Engineer: The target is bacterial stringent starvation protein A: MLELYHASGSLCSQKVKLVLAEKNLEWKSHPLNLLTFENLQPSYIQLNSKGVVPTLIHNDKVITDSAIIIRYLDEQFLHPKLTPAEPAFVEKMSYWIGLQDKFPMVELIYGNFRGIEGLVLRRSVQIKERLIPKLMQANSGLKEQYAAKLKDVNQLNSTIRNAKEIESINAKIEPLLEQLDEQLRQTDWLCGTTYSLADTVWTAVLNWLDELKFGYLWADNKHPALRAYFNRLKARPSFITAIKSDEMPLPMILAGLRRIFLSI

The starting nanobody is: EVQLVESGGGLVQPGGSLTLSCAASGFTSDLLITAWYRQAPGKKRELVAYILLDGFIGYMKSVKGRFTISRDNAKNSVYLQMNSLRAEDTAVYYCAALVLRGLRSYWGQGTLVTVSS

Backbone model:
Amino acid sequence: MLELYHASGSLCSQKVKLVLAEKNLEWKSHPLNLLTFENLQPSYIQLNSKGVVPTLIHNDKVITDSAIIIRYLDEQFLHPKLTPAEPAFVEKMSYWIGLQDKFPMVELIYGNFRGIEGLVLRRSVQIKERLIPKLMQANSGLKEQYAAKLKDVNQLNSTIRNAKEIESINAKIEPLLEQLDEQLRQTDWLCGTTYSLADTVWTAVLNWLDELKFGYLWADNKHPALRAYFNRLKARPSFITAIKSDEMPLPMILAGLRRIFLSI
Amino acid sequence: EVQLVESGGGLVQPGGSLTLSCAASGFTSDLLITAWYRQAPGKKRELVAYILLDGFIGYMKSVKGRFTISRDNAKNSVYLQMNSLRAEDTAVYYCAALVLRGLRSYWGQGTLVTVSS
């Protein structure tokens, strides 16, 4: 029995959902409302000490970190295999996954939304800075976990409020996309002729870049192999299941908005 | 495409009242939030008041009790009744909406409110 703690719109949750969909695996859904801070509840922190989604449960084994989870799923469920057979292509797969893991996608997302949606996300970070110390005080057995989370939240808040840091992060996008385009001029997928875990990771990333209005970087005469690749990714049934259908139910949205705007 | 058009701005004396209107058109999905923002010269744009799809209403602290947001679904319009106006309420007021489908924000062009003796 597979169970997943996840959130709609979470890039890391989407990576896992893409793998689950590619393998046609059934799983029990545990959706968390990040705008009401369900990921910070003591019961969830005990399950995922970093207070993030996703968390996979498989036969009472708790696996955290999306990069670890997708590899675990590919090792446990072989049809289809999403890891290349050749050691050189396995190394390429690890390179592309690692390249994404090092890129500050959370800061990019929170820093580049304009309008009301951006206000919601930035206010949620400010609320977490006030909420986590109270949770620490009330839950002494989880003090170290909450202290670490608070440090991460403070850093996120500092970065997303710093226009120069966001501009620096944005400037790194095109060099990354050029690396992808260069590989994709040679192969249909990042690791050769077969779809792999690297492609699941970059599906979620490219979709988020498109949502953030960076799609101009592969429009017109720019990066045409990357553009064709993203179209191939979007044509896969897993994209519909894991990305397009990944919407938060309206009651959860409204509860989150009330929580964020309660003390406007 | 979604269009928001503000009206009703103008010059008013301290203590006076003004009603801003926002006509919304072109939406094919529910408006999750409809809101009024304002921006004074040299300051950041700030949220003044909002209505959620389910009717929940909120106000910024400095305007609570003086301003009233309301919605007329039949006219696809949102209003901001501003009473007991003060000099610090002088700003360009913007109507904004967050559409449920796609979670996209749309903004009007703004209407100037000047509170001056």

Where do they meet?

Analyst: The site is largely helical, with a hydrophobic stretch from target L250 to F261, punctuated by positive R258, and a second patch around G115, I116 and E117. Numbering is sequential along each chain rather than by an antibody scheme; every residue I cite from 113 upward is the target's, and the rest are the binder's. All structures and outcomes here are computed predictions, not measurements.

Engineer: In CDR3, L100 rests on target L250, while S105 touches G115 and hydrogen-bonds to E117 and the I116 backbone. What is the net effect of L100->P/S105->M?

Analyst: A large predicted loss in binding, with no reliable pose. Proline may distort the loop and methionine lacks serine's hydroxyl, so either could be responsible.

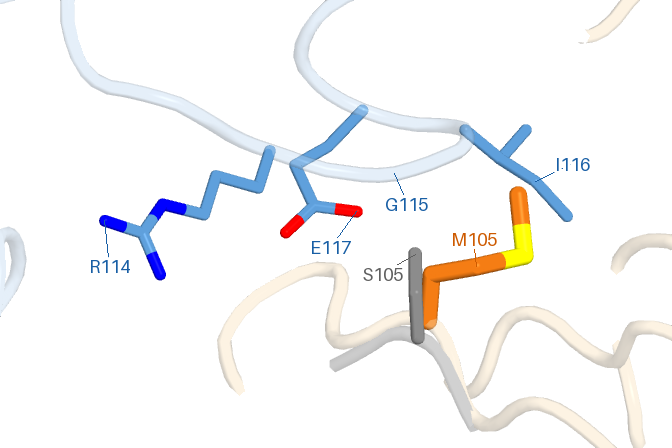
S105->M overlaid on the earlier pose near target R114 to E117, with the old side chain gray, the new one orange and target residues blue. Each close-up shows one of several predicted models, with close polar atoms joined by dashes; only those that persist from model to model count as bonds in the text.

Engineer: L52 in CDR2 lies against target L254 and L257. Can I order L52->R without worrying about losing binding?

Analyst: No, predicted binding drops sharply, and no dependable pose emerges. A charge probably fits poorly against those leucines.

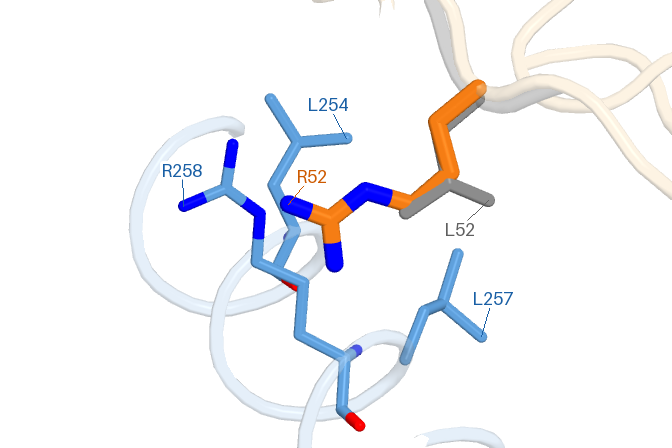
L52->R overlaid on the earlier pose beside target L254, L257 and R258.

Engineer: F56 in CDR2 leans on target R258. Does F56->E bind more tightly than the incumbent?

Analyst: No, far less tightly in the prediction, and its placement is uncertain. Glutamate could pair with arginine, but the ring's broad surface apparently matters more.

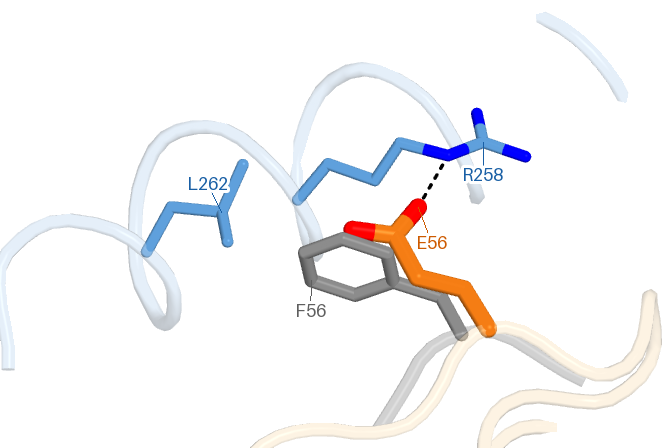
F56->E beside target R258 and L262.

Engineer: L98 in CDR3 contacts target I116. What does L98->N do overall?

Analyst: Predicted binding falls steeply, leaving no trustworthy pose. Asparagine is near leucine's size but polar, which suggests that I116 needs a hydrophobic partner.

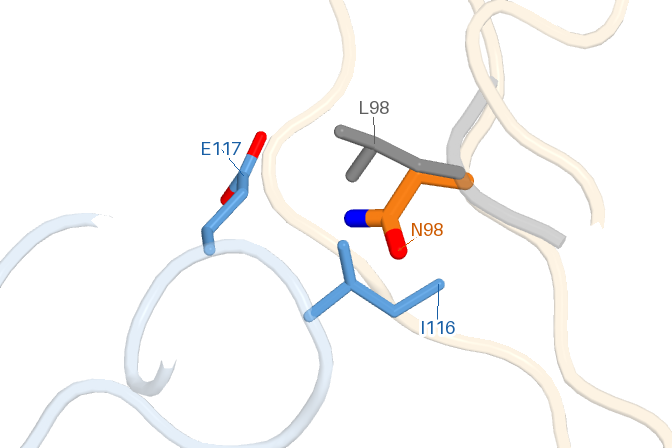
L98->N beside target I116 and E117.

Engineer: F56->I/S105->L changes the ring on target R258 and the serine bonded to I116 and E117. Is it safe to order?

Analyst: No, binding is expected to fall a long way, and the pose is unresolved. Losing the flat ring, the hydroxyl or both could explain it.

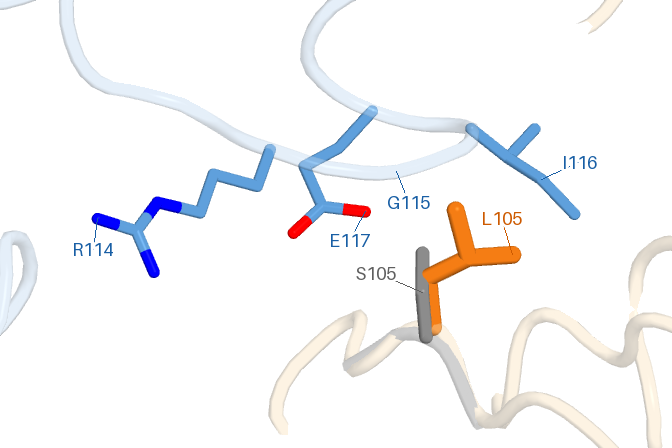
S105->L overlaid on the earlier pose near target R114 to E117.

Engineer: L103 in CDR3 only grazes target E117, to which S105 hydrogen-bonds. Does L103->F/S105->L bind more tightly?

Analyst: No, it is modelled as much weaker, with no convincing pose. It shares S105->L with the previous mutant, casting suspicion on that mutation without isolating it.

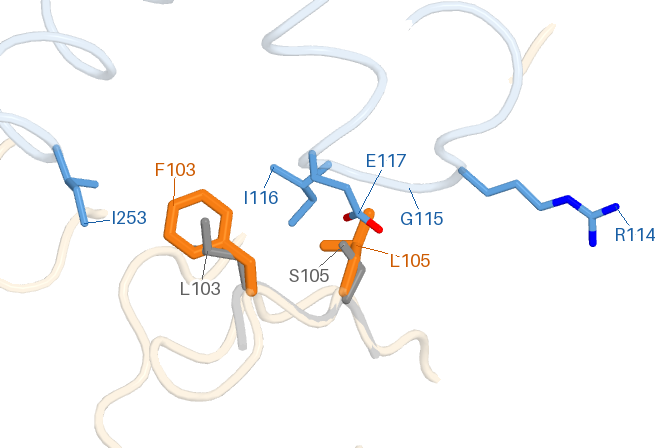
L103->F/S105->L overlaid on the earlier pose near target R114 to E117 and I253.

Engineer: D54 in CDR2 touches target L254 and forms a salt bridge with R258. What is the net effect of changing it along with the serine at target I116 and E117, in D54->Q/S105->N?

Analyst: A large computed loss, with no settled pose, so the start remains the incumbent. Both replacements are polar, but glutamine gives up the charge, and asparagine may not reproduce serine's bonding geometry.

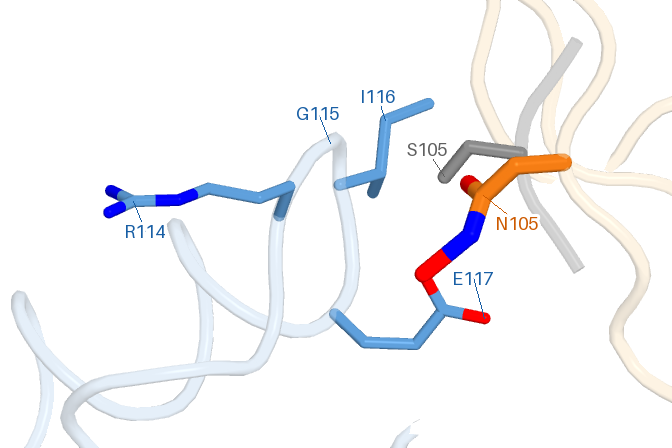
S105->N beside target R114 to E117.

Engineer: Can I order L100->R, replacing the leucine on target L250, without losing binding?

Analyst: Yes, binding is predicted to improve, and this becomes the incumbent. R100 lies along L250 and I253 and hydrogen-bonds to the M248 backbone. Its long stem likely stands in for leucine while its tip reaches a polar partner. Elsewhere, L52 trades L254 for R258, F56 gains L262, and framework Y37 leaves L119.

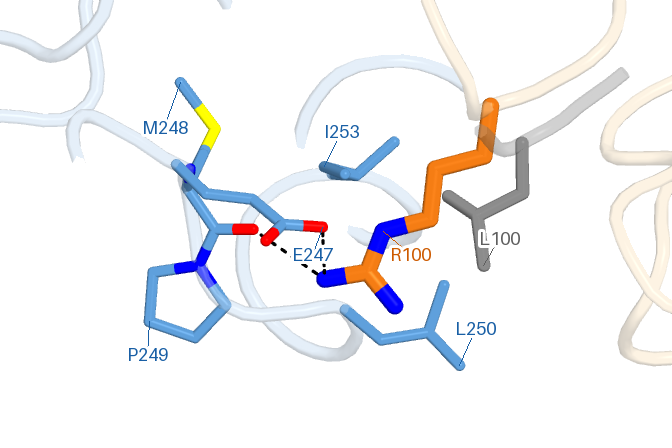
L100->R beside target E247 to L250 and I253.

Engineer: F56 now touches target R258 and L262, and R104 in CDR3 sits near the like charge of K213. Does F56->W/R104->K bind more tightly?

Analyst: No, less tightly by prediction. Tryptophan keeps the same partners and lysine is still near K213, so the contacts don't explain the loss.

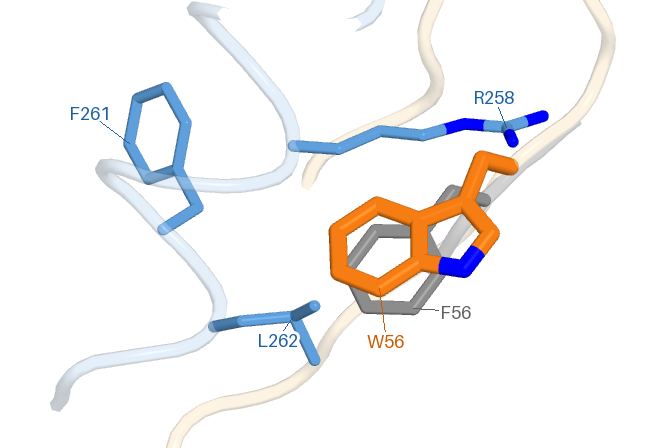
F56->W beside target R258, F261 and L262.

Engineer: L52 meets target L257 and R258, while L103 just brushes E117. What is the net effect of L52->G/L103->F?

Analyst: A predicted gain, and both mutations carry forward. G52 makes no lasting contact, but F103 settles against E117 and L257, and F56 also reaches L257. The larger ring plausibly offsets the missing leucine, though neither mutation is tested alone.

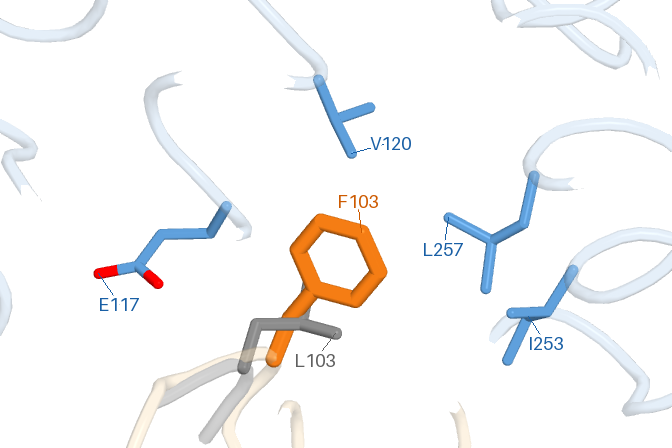
L103->F among target E117, V120, I253 and L257.

Engineer: F56 covers target L257, R258 and F261, while V99 in CDR3 has no stable target contact. Can I safely order F56->S/V99->T?

Analyst: No, expect much weaker binding; no credible pose appears. Serine probably cannot replace the ring's packing, although V99->T might also disturb its loop.

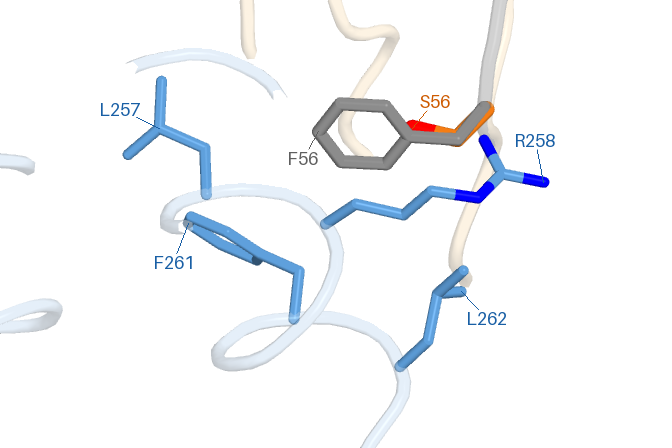
F56->S overlaid on the earlier pose near target L257, R258, F261 and L262.

Engineer: I33 in CDR1 touches target I116, L257 and F261. Does I33->V bind more tightly?

Analyst: No, about as tightly in the prediction, so the incumbent stays. Valine retains only F261, suggesting that isoleucine's extra reach adds little here.

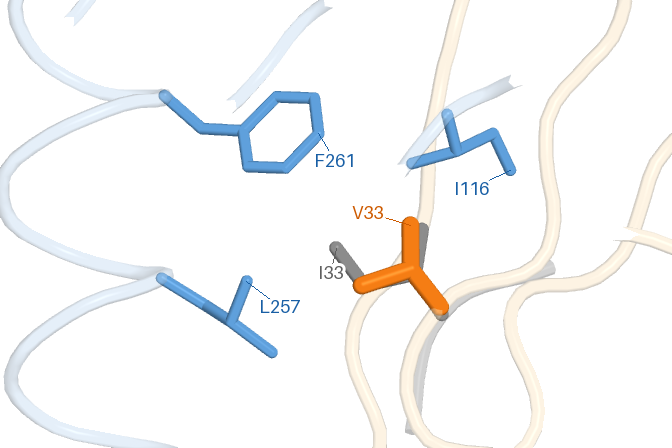
I33->V beside target I116, L257 and F261.

Engineer: I33->V/G52->L pairs that mutation with one at the glycine, which has no steady partner. What is the net effect?

Analyst: A gain in predicted binding, making this the incumbent. V33 touches target I116 and F261, and L52 meets L257 and F261. R104 gains E211, while F56 leaves L257. Since I33->V alone is neutral, the leucine likely supplies the gain by filling hydrophobic space, at least alongside valine.

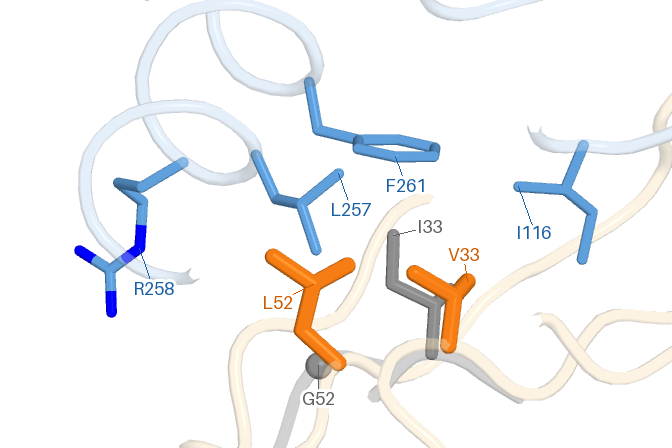
I33->V/G52->L among target I116, L257, R258 and F261.

Engineer: With L52 now on target L257 and F261, can I order L52->R without worry?

Analyst: No, predicted binding drops. R52 hydrogen-bonds to the L257 backbone but presses against positive R258. F103 gains V120, yet L53 loses L254, F56 loses R258 and L98 loses L257. Placing a positive charge amid hydrophobic residues and near R258 could explain both arginine results here.

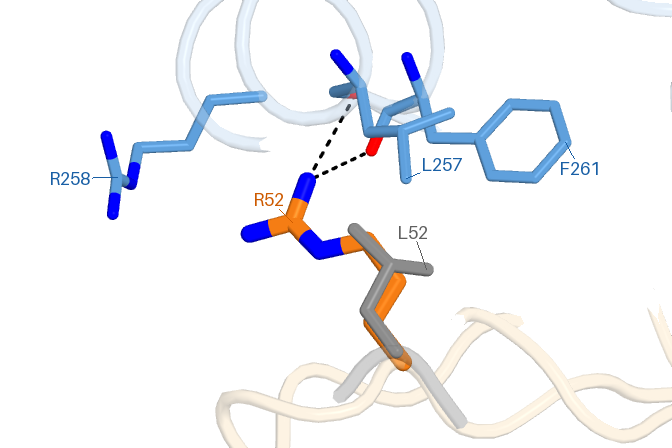
L52->R beside target L257, R258 and F261.

Engineer: L52->F/F56->S changes that same leucine and the ring lying across target R258, F261 and L262. Does it bind more tightly?

Analyst: No, far less tightly, as modelled. F52 contacts L257, R258 and F261, but S56 scarcely reaches R258, and V33 loses F261. A ring at 52 apparently cannot substitute for one at 56.

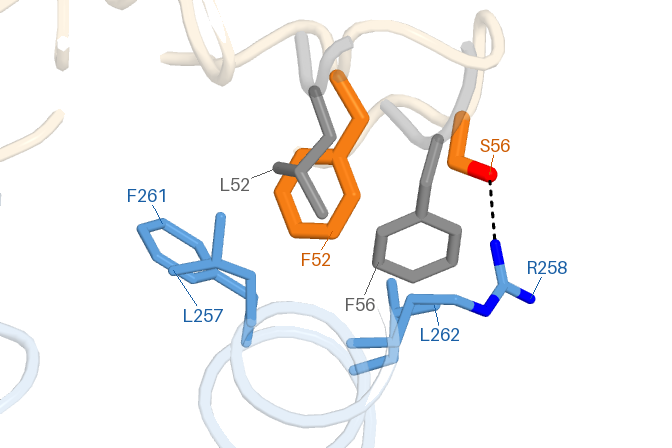
L52->F/F56->S among target L257, R258, F261 and L262.

Engineer: V33 sits against target I116 and F261. What is the net result of V33->F?

Analyst: A predicted loss. F33 keeps both partners, but L52 loses F261, F56 loses L262 and F103 loses L257. Meanwhile Y37, L47 and Y50 pick up L119, F261 and I264, respectively. The added bulk probably shifts the binder into a poorer fit.

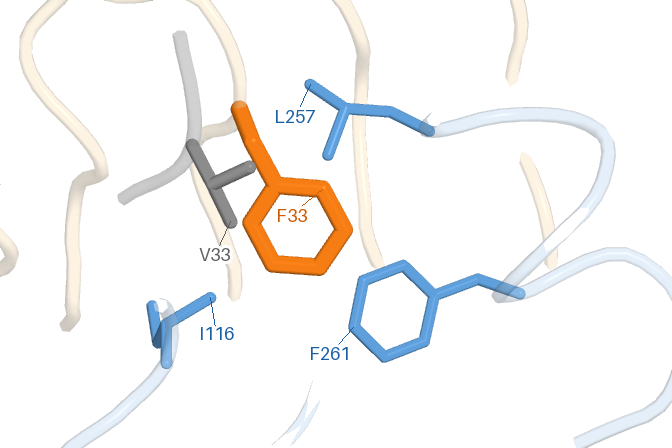
V33->F beside target I116, L257 and F261.

Engineer: Which design ranks best overall?

Analyst: The one carrying I33->V/L100->R/L103->F, predicted to bind far better than the start, with a confidently modelled interface: EVQLVESGGGLVQPGGSLTLSCAASGFTSDLLVTAWYRQAPGKKRELVAYILLDGFIGYMKSVKGRFTISRDNAKNSVYLQMNSLRAEDTAVYYCAALVRRGFRSYWGQGTLVTVSS

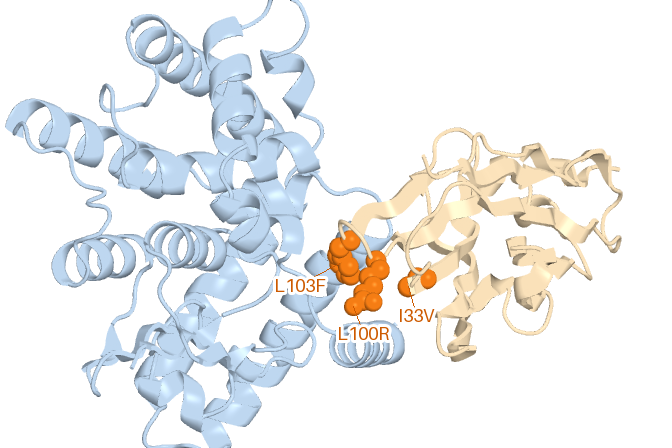
The final complex, with the target pale blue, the binder pale orange and the side chains that differ from the start as orange spheres.

Engineer: What does this target want from a binder?

Analyst: The predictions favor hydrophobic cover for the target's L250 to L262 stretch, supplied by binder L32, L52, L53, F56 and F103, with Y50 bonding to the F261 backbone. They favor leucine at 98 and valine or isoleucine at 33 against target I116, and arginine at 100 to combine packing with a bond to the M248 backbone.

The best model also pairs D54 with target R258, R104 with E211, and S105 with I116 and E117, though no single mutation tests these. Every mutant replacing S105 or F56 fares worse, so the predictions favor keeping both, and avoiding arginine at 52, polar asparagine at 98 and bulky phenylalanine at 33.